# CcmA minibinder: mutation notes

The target is CcmA, an integral membrane protein involved in cell shape determination, from Cytophagales; the sequence may be one domain of it.

Target sequence: MFNKLEEKKSATEMVSSTNVISKETKIVGDIRAAGNIRIEGQLEGLVESKTKIVIGDSATIKGNLQSPEMEISGKVEGEVTCSGTLYLTKTAVILGNISTQKLVIENGATFNGDCRMDAKAGMNSKSGPHEEKSQKQLVSA

Starting minibinder sequence: SELLYEGRDERVGLVLRLRREGDRVLARMTMNGRPVMRAVIPADRPEEEMEKYISNFREMVAYPAQ

The predicted pose of the binder on its target:
Amino acid sequence: MFNKLEEKKSATEMVSSTNVISKETKIVGDIRAAGNIRIEGQLEGLVESKTKIVIGDSATIKGNLQSPEMEISGKVEGEVTCSGTLYLTKTAVILGNISTQKLVIENGATFNGDCRMDAKAGMNSKSGPHEEKSQKQLVSA
Amino acid sequence: SELLYEGRDERVGLVLRLRREGDRVLARMTMNGRPVMRAVIPADRPEEEMEKYISNFREMVAYPAQ
């Protein structure tokens, strides 16, 4: 247990303010949220979070996921775009393409498609990762 | 085709192979022989792009999913 009330409240509030799509729910459309999104049901469309997406082991997604952090335990058909860490649990099934900075895979996960590890490819920042500071060293002859 | 990199973690049967195939580098990762990741890297900037996959593999070896 956290020793601080504020940290405990933040964890509880994050769970309470987490957008949860229940197992028996099907959505056709887009979900965009600043906070966490957890999907246990079915979704066809785009899911975008500014923080984290969690796809439960009963969930099926047809479409695209976009978030800095992701944990996937269910089935995704489409494009997974993660600017930070993508975690595939043992029950994950990905049919489609992944773009992420870091990929963690548990034994049992299935991925059929192409992966691209680009620090900012998923978040559309081409100069962000290089930040103009990666001043390509002068060609050292 | 030419093998450019192979890394292994035998604790979980994790293998990363990077192989030159024509004008591309194919990265494949298997876990106990099961494919778990595949990537295609254009050959025009192979060393920097390959390092992203190798570095990620080394982190998986250092911090295995438990």

Every structure and every verdict on binding below comes out of computational prediction; nothing here has been measured.

## M29I

Judged against the starting design, the M29I candidate's predicted hold on the target is far looser. M29 sits on strand 3 of the binder, where it makes only slight contact with the target's I105. With I29 in place, the model no longer settles on a dependable pose, so there are no new contacts to read. Both side chains are hydrophobic and similar in size, and such a light contact doesn't explain so large a drop. The starting design remains the best design so far, with M29 kept.

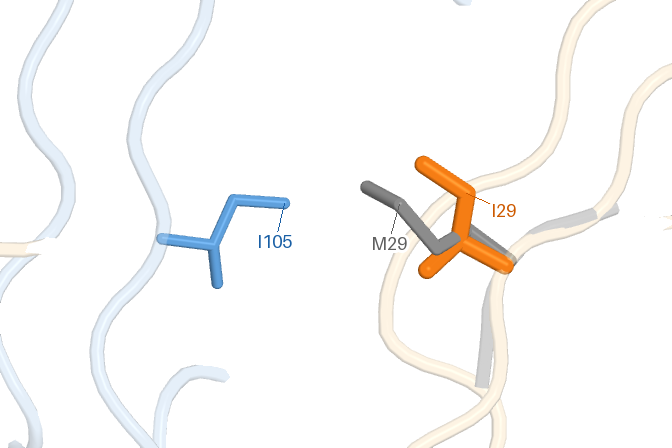
Close-up of M29I laid onto the earlier design's pose, with the old side chain in gray, the new one in orange and the target's I105 in blue. Only one of the repeated predictions is pictured each time, with dashes for its possible hydrogen bonds; the discussion ignores those that don't recur across predictions.

## R38N

The likely effect of R38N is that binding gets much weaker. R38 is on the binder's strand 4. Its side chain forms a salt bridge with the target's D114, while its backbone hydrogen-bonds to the backbone of C115. The N38 candidate gives no reliable pose. Asparagine carries no charge, so it can't replace the salt bridge to an acidic residue, and that is a plausible reason for the loss. R38 stays.

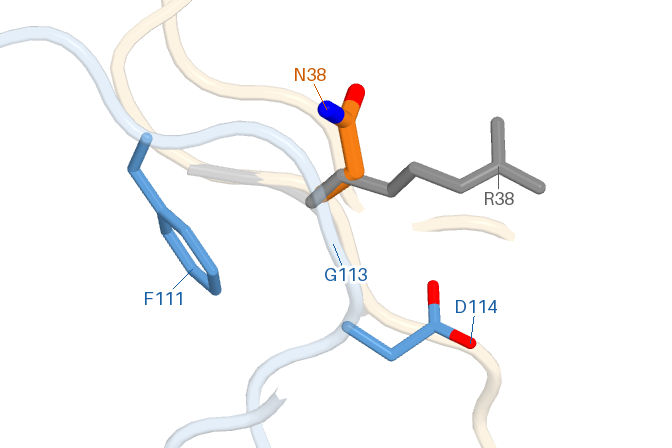
Close-up of R38N laid onto the earlier design's pose, with the target's F111, G113 and D114.

## V40K

When you put V40K into the binder, predicted affinity for the target rises. V40, also on strand 4, only grazes the target's D114 and C115. K40 instead forms a salt bridge with D114. The pose shifts as well, and the side chain of R38 gains a hydrogen bond to the backbone of G113. A positive charge beside an acidic residue probably suits this spot better than a small hydrophobic group does. K40 is carried forward, and this candidate becomes the best design so far.

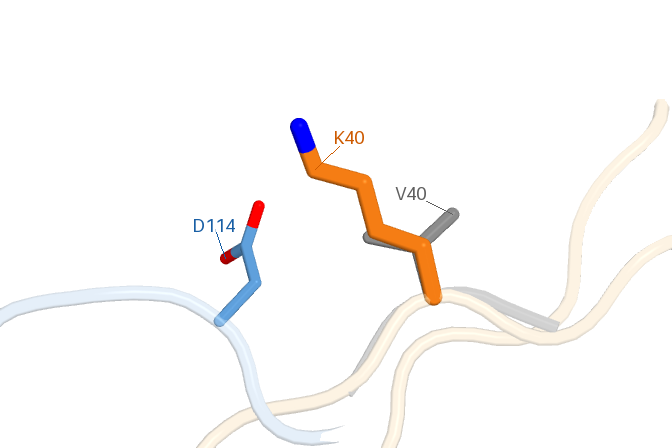
Close-up of V40K, with the old binder laid onto the new pose and the target's D114 shown.

## R34V, K52V and Y53Q

The combination of R34V, K52V and Y53Q likely disfavors complex formation, and strongly. On strand 4, R34 packs against the target's G108 and hydrogen-bonds to the backbone of A109. On the helix, K52 packs against M117, and Y53 both packs there and hydrogen-bonds to the M117 backbone. No trustworthy pose comes back for the triple mutant. The set trades two long, charged side chains for short valines and removes an aromatic ring, so lost contact on both the strand and the helix may contribute. Nothing here separates the three mutations, and none is kept.

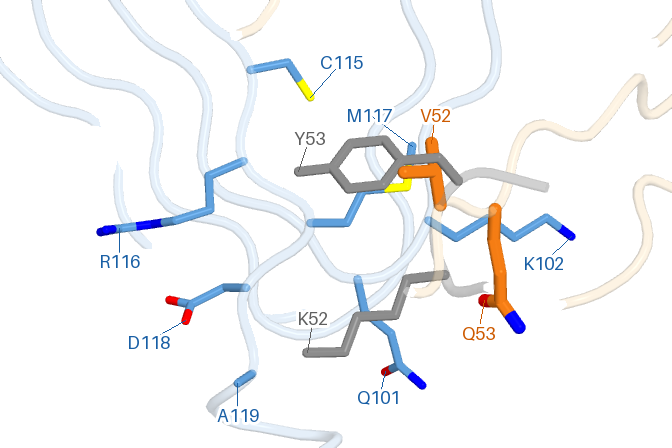
Close-up of K52V and Y53Q laid onto the earlier design's pose, with target residues including K102, C115 and M117.

## E59Y

Judged against the best design so far, the E59Y candidate's predicted hold on the target is looser. E59 is a helix residue that packs against the target's K102 and forms a salt bridge with it. Y59 still packs on K102 and adds contact with V104. In the shifted pose, M60 also reaches V104 and A65 reaches Y87. Contact is therefore gained overall, but the salt bridge is gone. Tyrosine has no negative charge to offer K102, and the extra packing apparently doesn't make up for that. E59 stays.

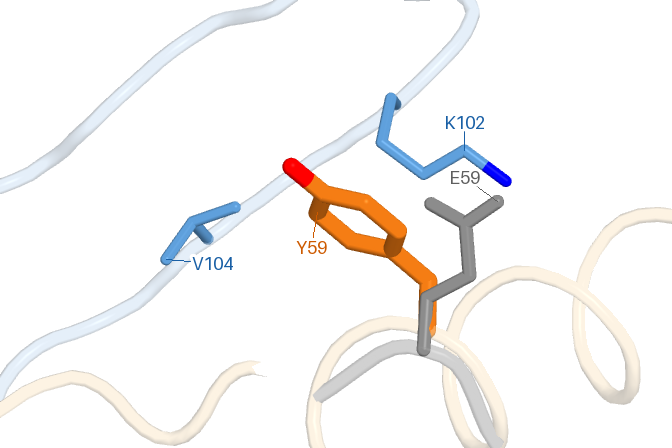
Close-up of E59Y, with the target's K102 and V104.

## R38V

The likely effect of R38V is that binding gets much weaker. In the best design so far, R38 has its salt bridge with the target's D114, a side-chain hydrogen bond to the G113 backbone, and a backbone pairing with C115. V38 leaves the model without a pose it can stand behind. Valine is short and uncharged, so it can replace neither of the side chain's polar contacts, which probably matters here. R38 is retained.

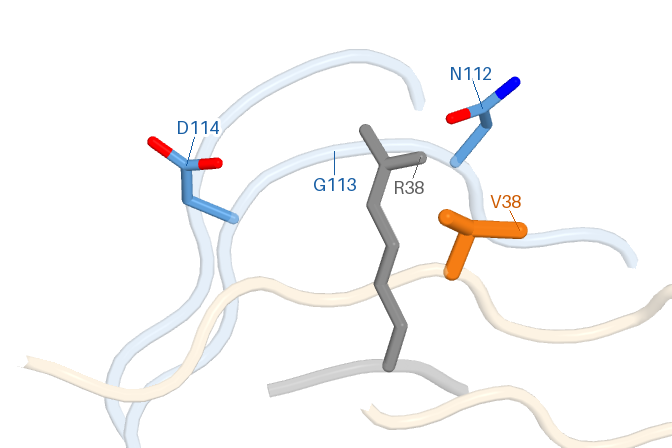
Close-up of R38V, with the target's N112, G113 and D114.

## R38L

When you put R38L into the binder, predicted affinity for the target falls sharply. The contacts at stake are the same: the salt bridge to D114 and the hydrogen bond to the G113 backbone. Again, the pose can't be relied on. Leucine is bulkier than valine but equally unable to form a salt bridge, so added hydrophobic size does not seem to rescue the position. The best design so far keeps R38.

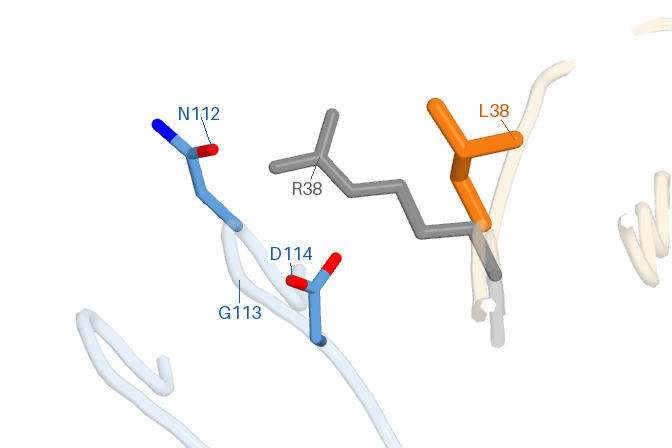
Close-up of R38L laid onto the earlier design's pose, with the target's N112, G113 and D114.

## P64F

P64F likely favors complex formation. P64 lies near the end of the helix and has no lasting contact with the target. F64 packs against the target's V104, I105 and E106. The pose shifts: M60 now packs on V104, and Y63 on both Y87 and V104, while A65 gives up its contact with E106. A large aromatic side chain probably covers this largely hydrophobic patch in a way that proline does not. F64 joins K40 in the best design so far.

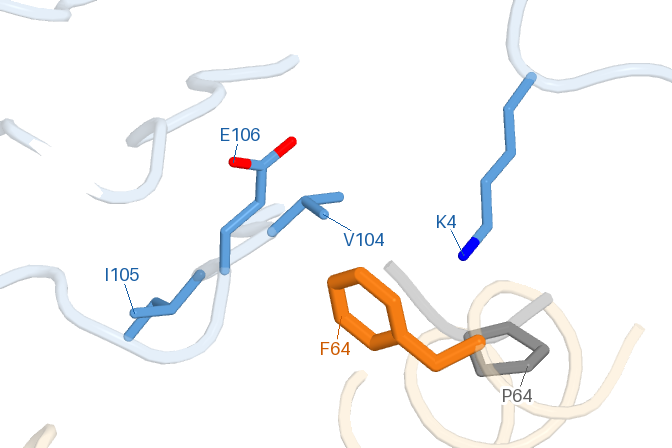
Close-up of P64F, with the old binder laid onto the new pose and the target's K4, V104, I105 and E106.

## R38L, E48D and M50F

Judged against the best design so far, the R38L, E48D and M50F candidate's predicted hold on the target is far looser. R38 brings its usual contacts with G113, D114 and C115, whereas E48 and M50, both on the helix, have no steady contact with the target. The triple mutant yields no dependable pose. Losing the arginine's charge is again a likely contributor, since R38L alone also fares far worse, but the shares of E48D and M50F can't be told apart. All three original residues stay.

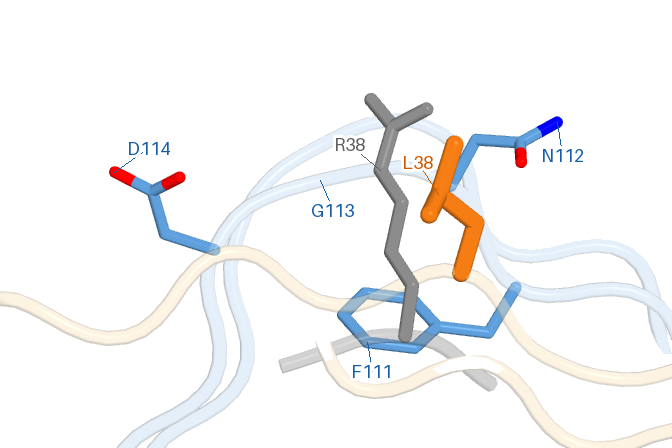
Close-up of R38L from this combination, with the target's F111, N112, G113 and D114.

## R38N with K40 and F64 in place

The likely effect of R38N in this newer background is that binding gets much weaker. This time there is a pose to read. The backbone of N38 pairs with F111 and G113 of the target, and R24 takes up a salt bridge with D114. V36 gains a backbone pairing with F111, and M37 moves from C115 to I105. R34 loses its hydrogen bond to the A109 backbone, and A39 its packing on C115. Asparagine can't supply the charge of R38, and R24's new salt bridge does not appear to compensate. R38 stays.

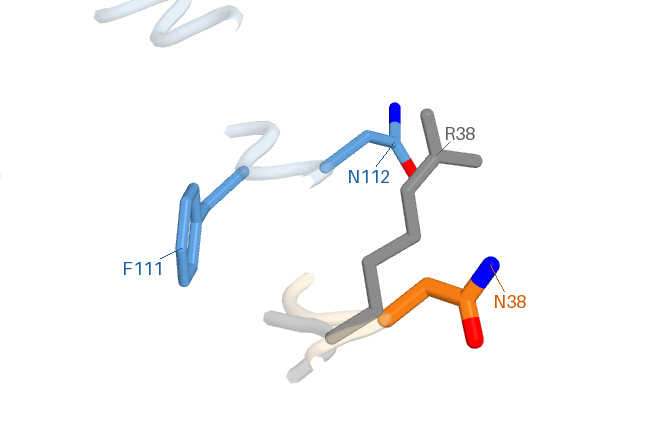
Close-up of R38N, with the old binder laid onto the new pose and the target's F111 and N112.

## A39S

When you put A39S into the binder, predicted affinity for the target falls sharply. A39, on strand 4, packs against the target's C115. The side chain of S39 hydrogen-bonds to the C115 backbone instead, and the pose shifts. On paper that is a gained polar contact, so the contacts don't account for the size of the drop; perhaps the small nonpolar methyl group simply suits this spot better. A39 is kept.

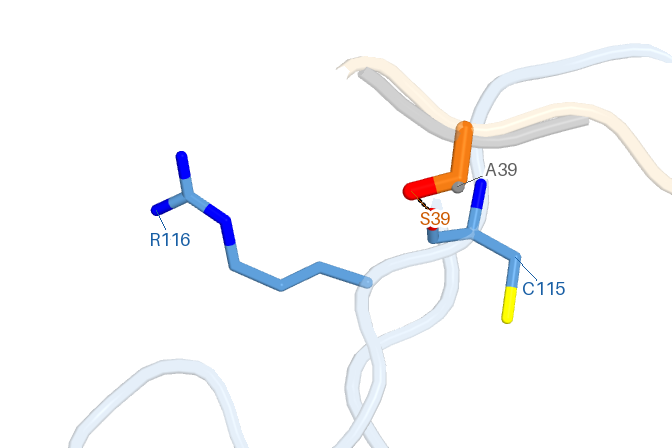
Close-up of A39S, with the old binder laid onto the new pose and the target's C115 and R116.

## E48H

E48H likely disfavors complex formation. This helix residue has no steady contact with the target, either as glutamate or as histidine. The pose shifts, but no listed contact explains why the prediction worsens. E48 stays.

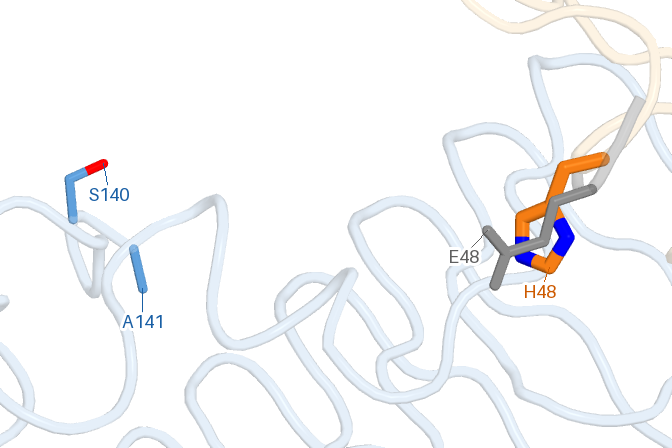
Close-up of E48H, with the target's S140 and A141.

## E51R, N56R and E59K

Judged against the best design so far, the E51R, N56R and E59K candidate's predicted hold on the target is far looser. All three sit on the helix. E51 has no steady target contact, N56 hydrogen-bonds to the L103 backbone and packs on L103 and M117, and E59 pairs with K102. The triple mutant has no reliable pose. It places a lysine opposite the target's K102, where like charges should repel, but this candidate alone can't divide the blame. None of the three is carried forward.

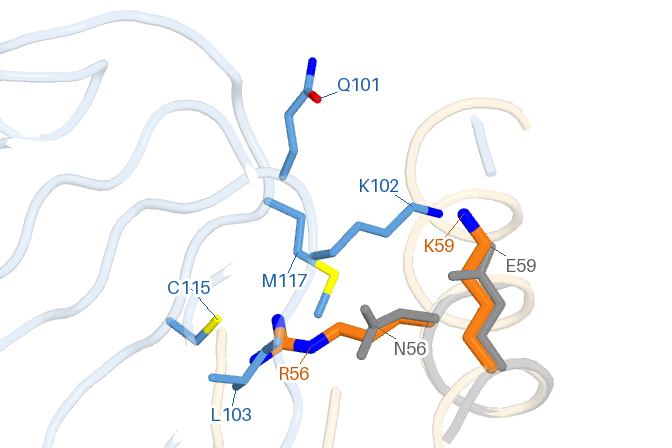
Close-up of N56R and E59K laid onto the earlier design's pose, with the target's Q101, K102, L103, C115 and M117.

## E59K

The likely effect of E59K on its own is that binding gets much weaker. The salt bridge between E59 and the target's K102 is replaced by two positive side chains facing the same area, and the pose is no longer dependable. Charge repulsion is the likely reason. This single mutation is enough for a large predicted loss, though it doesn't clear N56R or E51R of a part in the previous one. E59 remains.

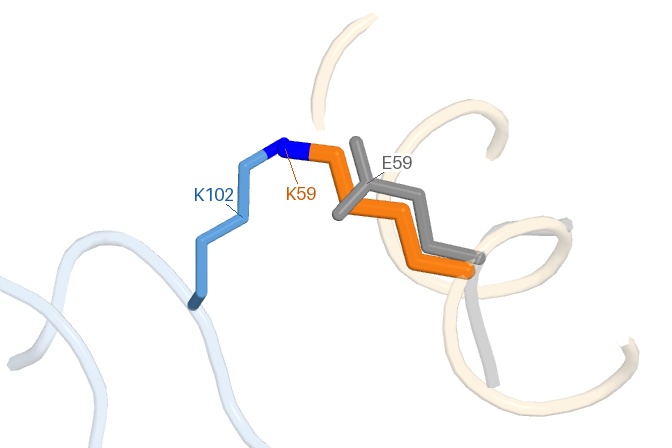
Close-up of E59K laid onto the earlier design's pose, with the target's K102.

## M31G, V36I and E49Q

When you put M31G, V36I and E49Q into the binder together, predicted affinity for the target rises. M31, on strand 3, packs on the target's E106 and N107; G31 just brushes N107. On strand 4, I36 keeps V36's contact with I105, adds A109 and pairs through its backbone with F111. On the helix, E49 barely meets M117, while Q49 packs on R116 and M117 and hydrogen-bonds to the M117 backbone.

The pose shifts too. R38 gives up its salt bridge with D114 and its pairing with C115 for backbone pairings with F111 and G113, and M37 moves from C115 to I105. The fuller contacts of I36 and Q49 may outweigh what G31 gives up, but the mutations are not tested separately. All three are carried forward in the new best design so far.

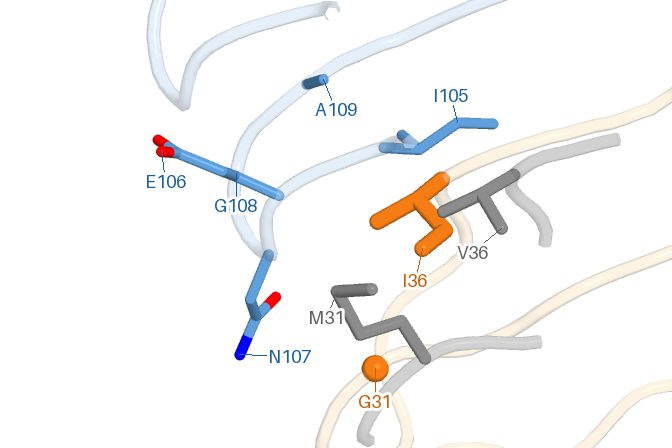
Close-up of V36I and M31G, with the target's I105, E106, N107, G108 and A109.

## N56L

N56L likely disfavors complex formation, and strongly. N56 on the helix hydrogen-bonds to the backbone of the target's L103 and packs on L103 and M117. L56 gives no pose worth trusting. Leucine is about as large but can't form that side-chain hydrogen bond, which probably outweighs any hydrophobic gain. N56 stays.

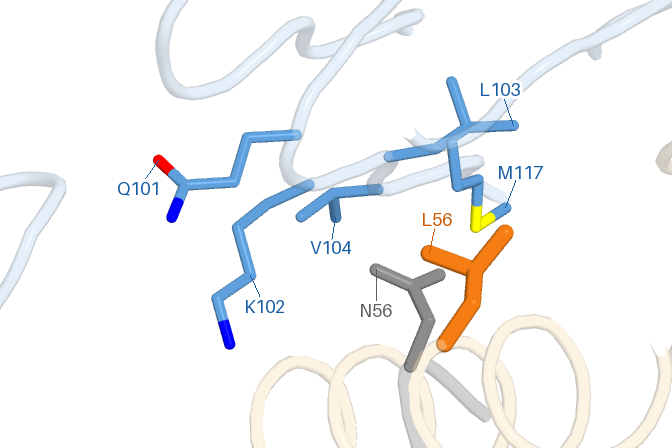
Close-up of N56L laid onto the earlier design's pose, with the target's Q101, K102, L103, V104 and M117.

## The final design

The overall best design carries M31G, V36I, V40K, E49Q and P64F, and its predicted binding is far stronger than the starting design's.

Final minibinder sequence: SELLYEGRDERVGLVLRLRREGDRVLARMTGNGRPIMRAKIPADRPEEQMEKYISNFREMVAYFAQ

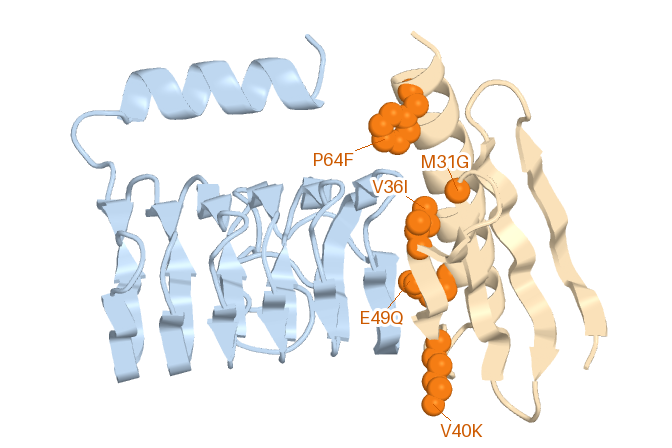
The whole final complex, with the target in pale blue, the binder in pale orange and the side chains that differ from the start as orange spheres.

## What this target wants from a binder

The predictions favor a binder that matches the target's charges. Opposite K102, they favor an acidic side chain at position 59: tyrosine is worse there and lysine much worse. Near D114, they favor positive charge. K40 helps when introduced, and R24 holds the salt bridge in the final pose. R38 should stay arginine, since asparagine, valine and leucine all fare far worse. Its role is less clear in the final pose, where only its backbone pairings are listed, and no replacement is tested there.

Along V104 and I105, the predictions favor hydrophobic cover, with a large aromatic at position 64 beside M60 and Y63. Position 56 calls for a side chain that can hydrogen-bond to the L103 backbone, so leucine is best avoided. Position 39 favors small, nonpolar alanine over serine.

I36, Q49 and G31 are favored only as a set. Caution also applies to M29 and E48: changing either hurts the prediction, although their contacts don't show why.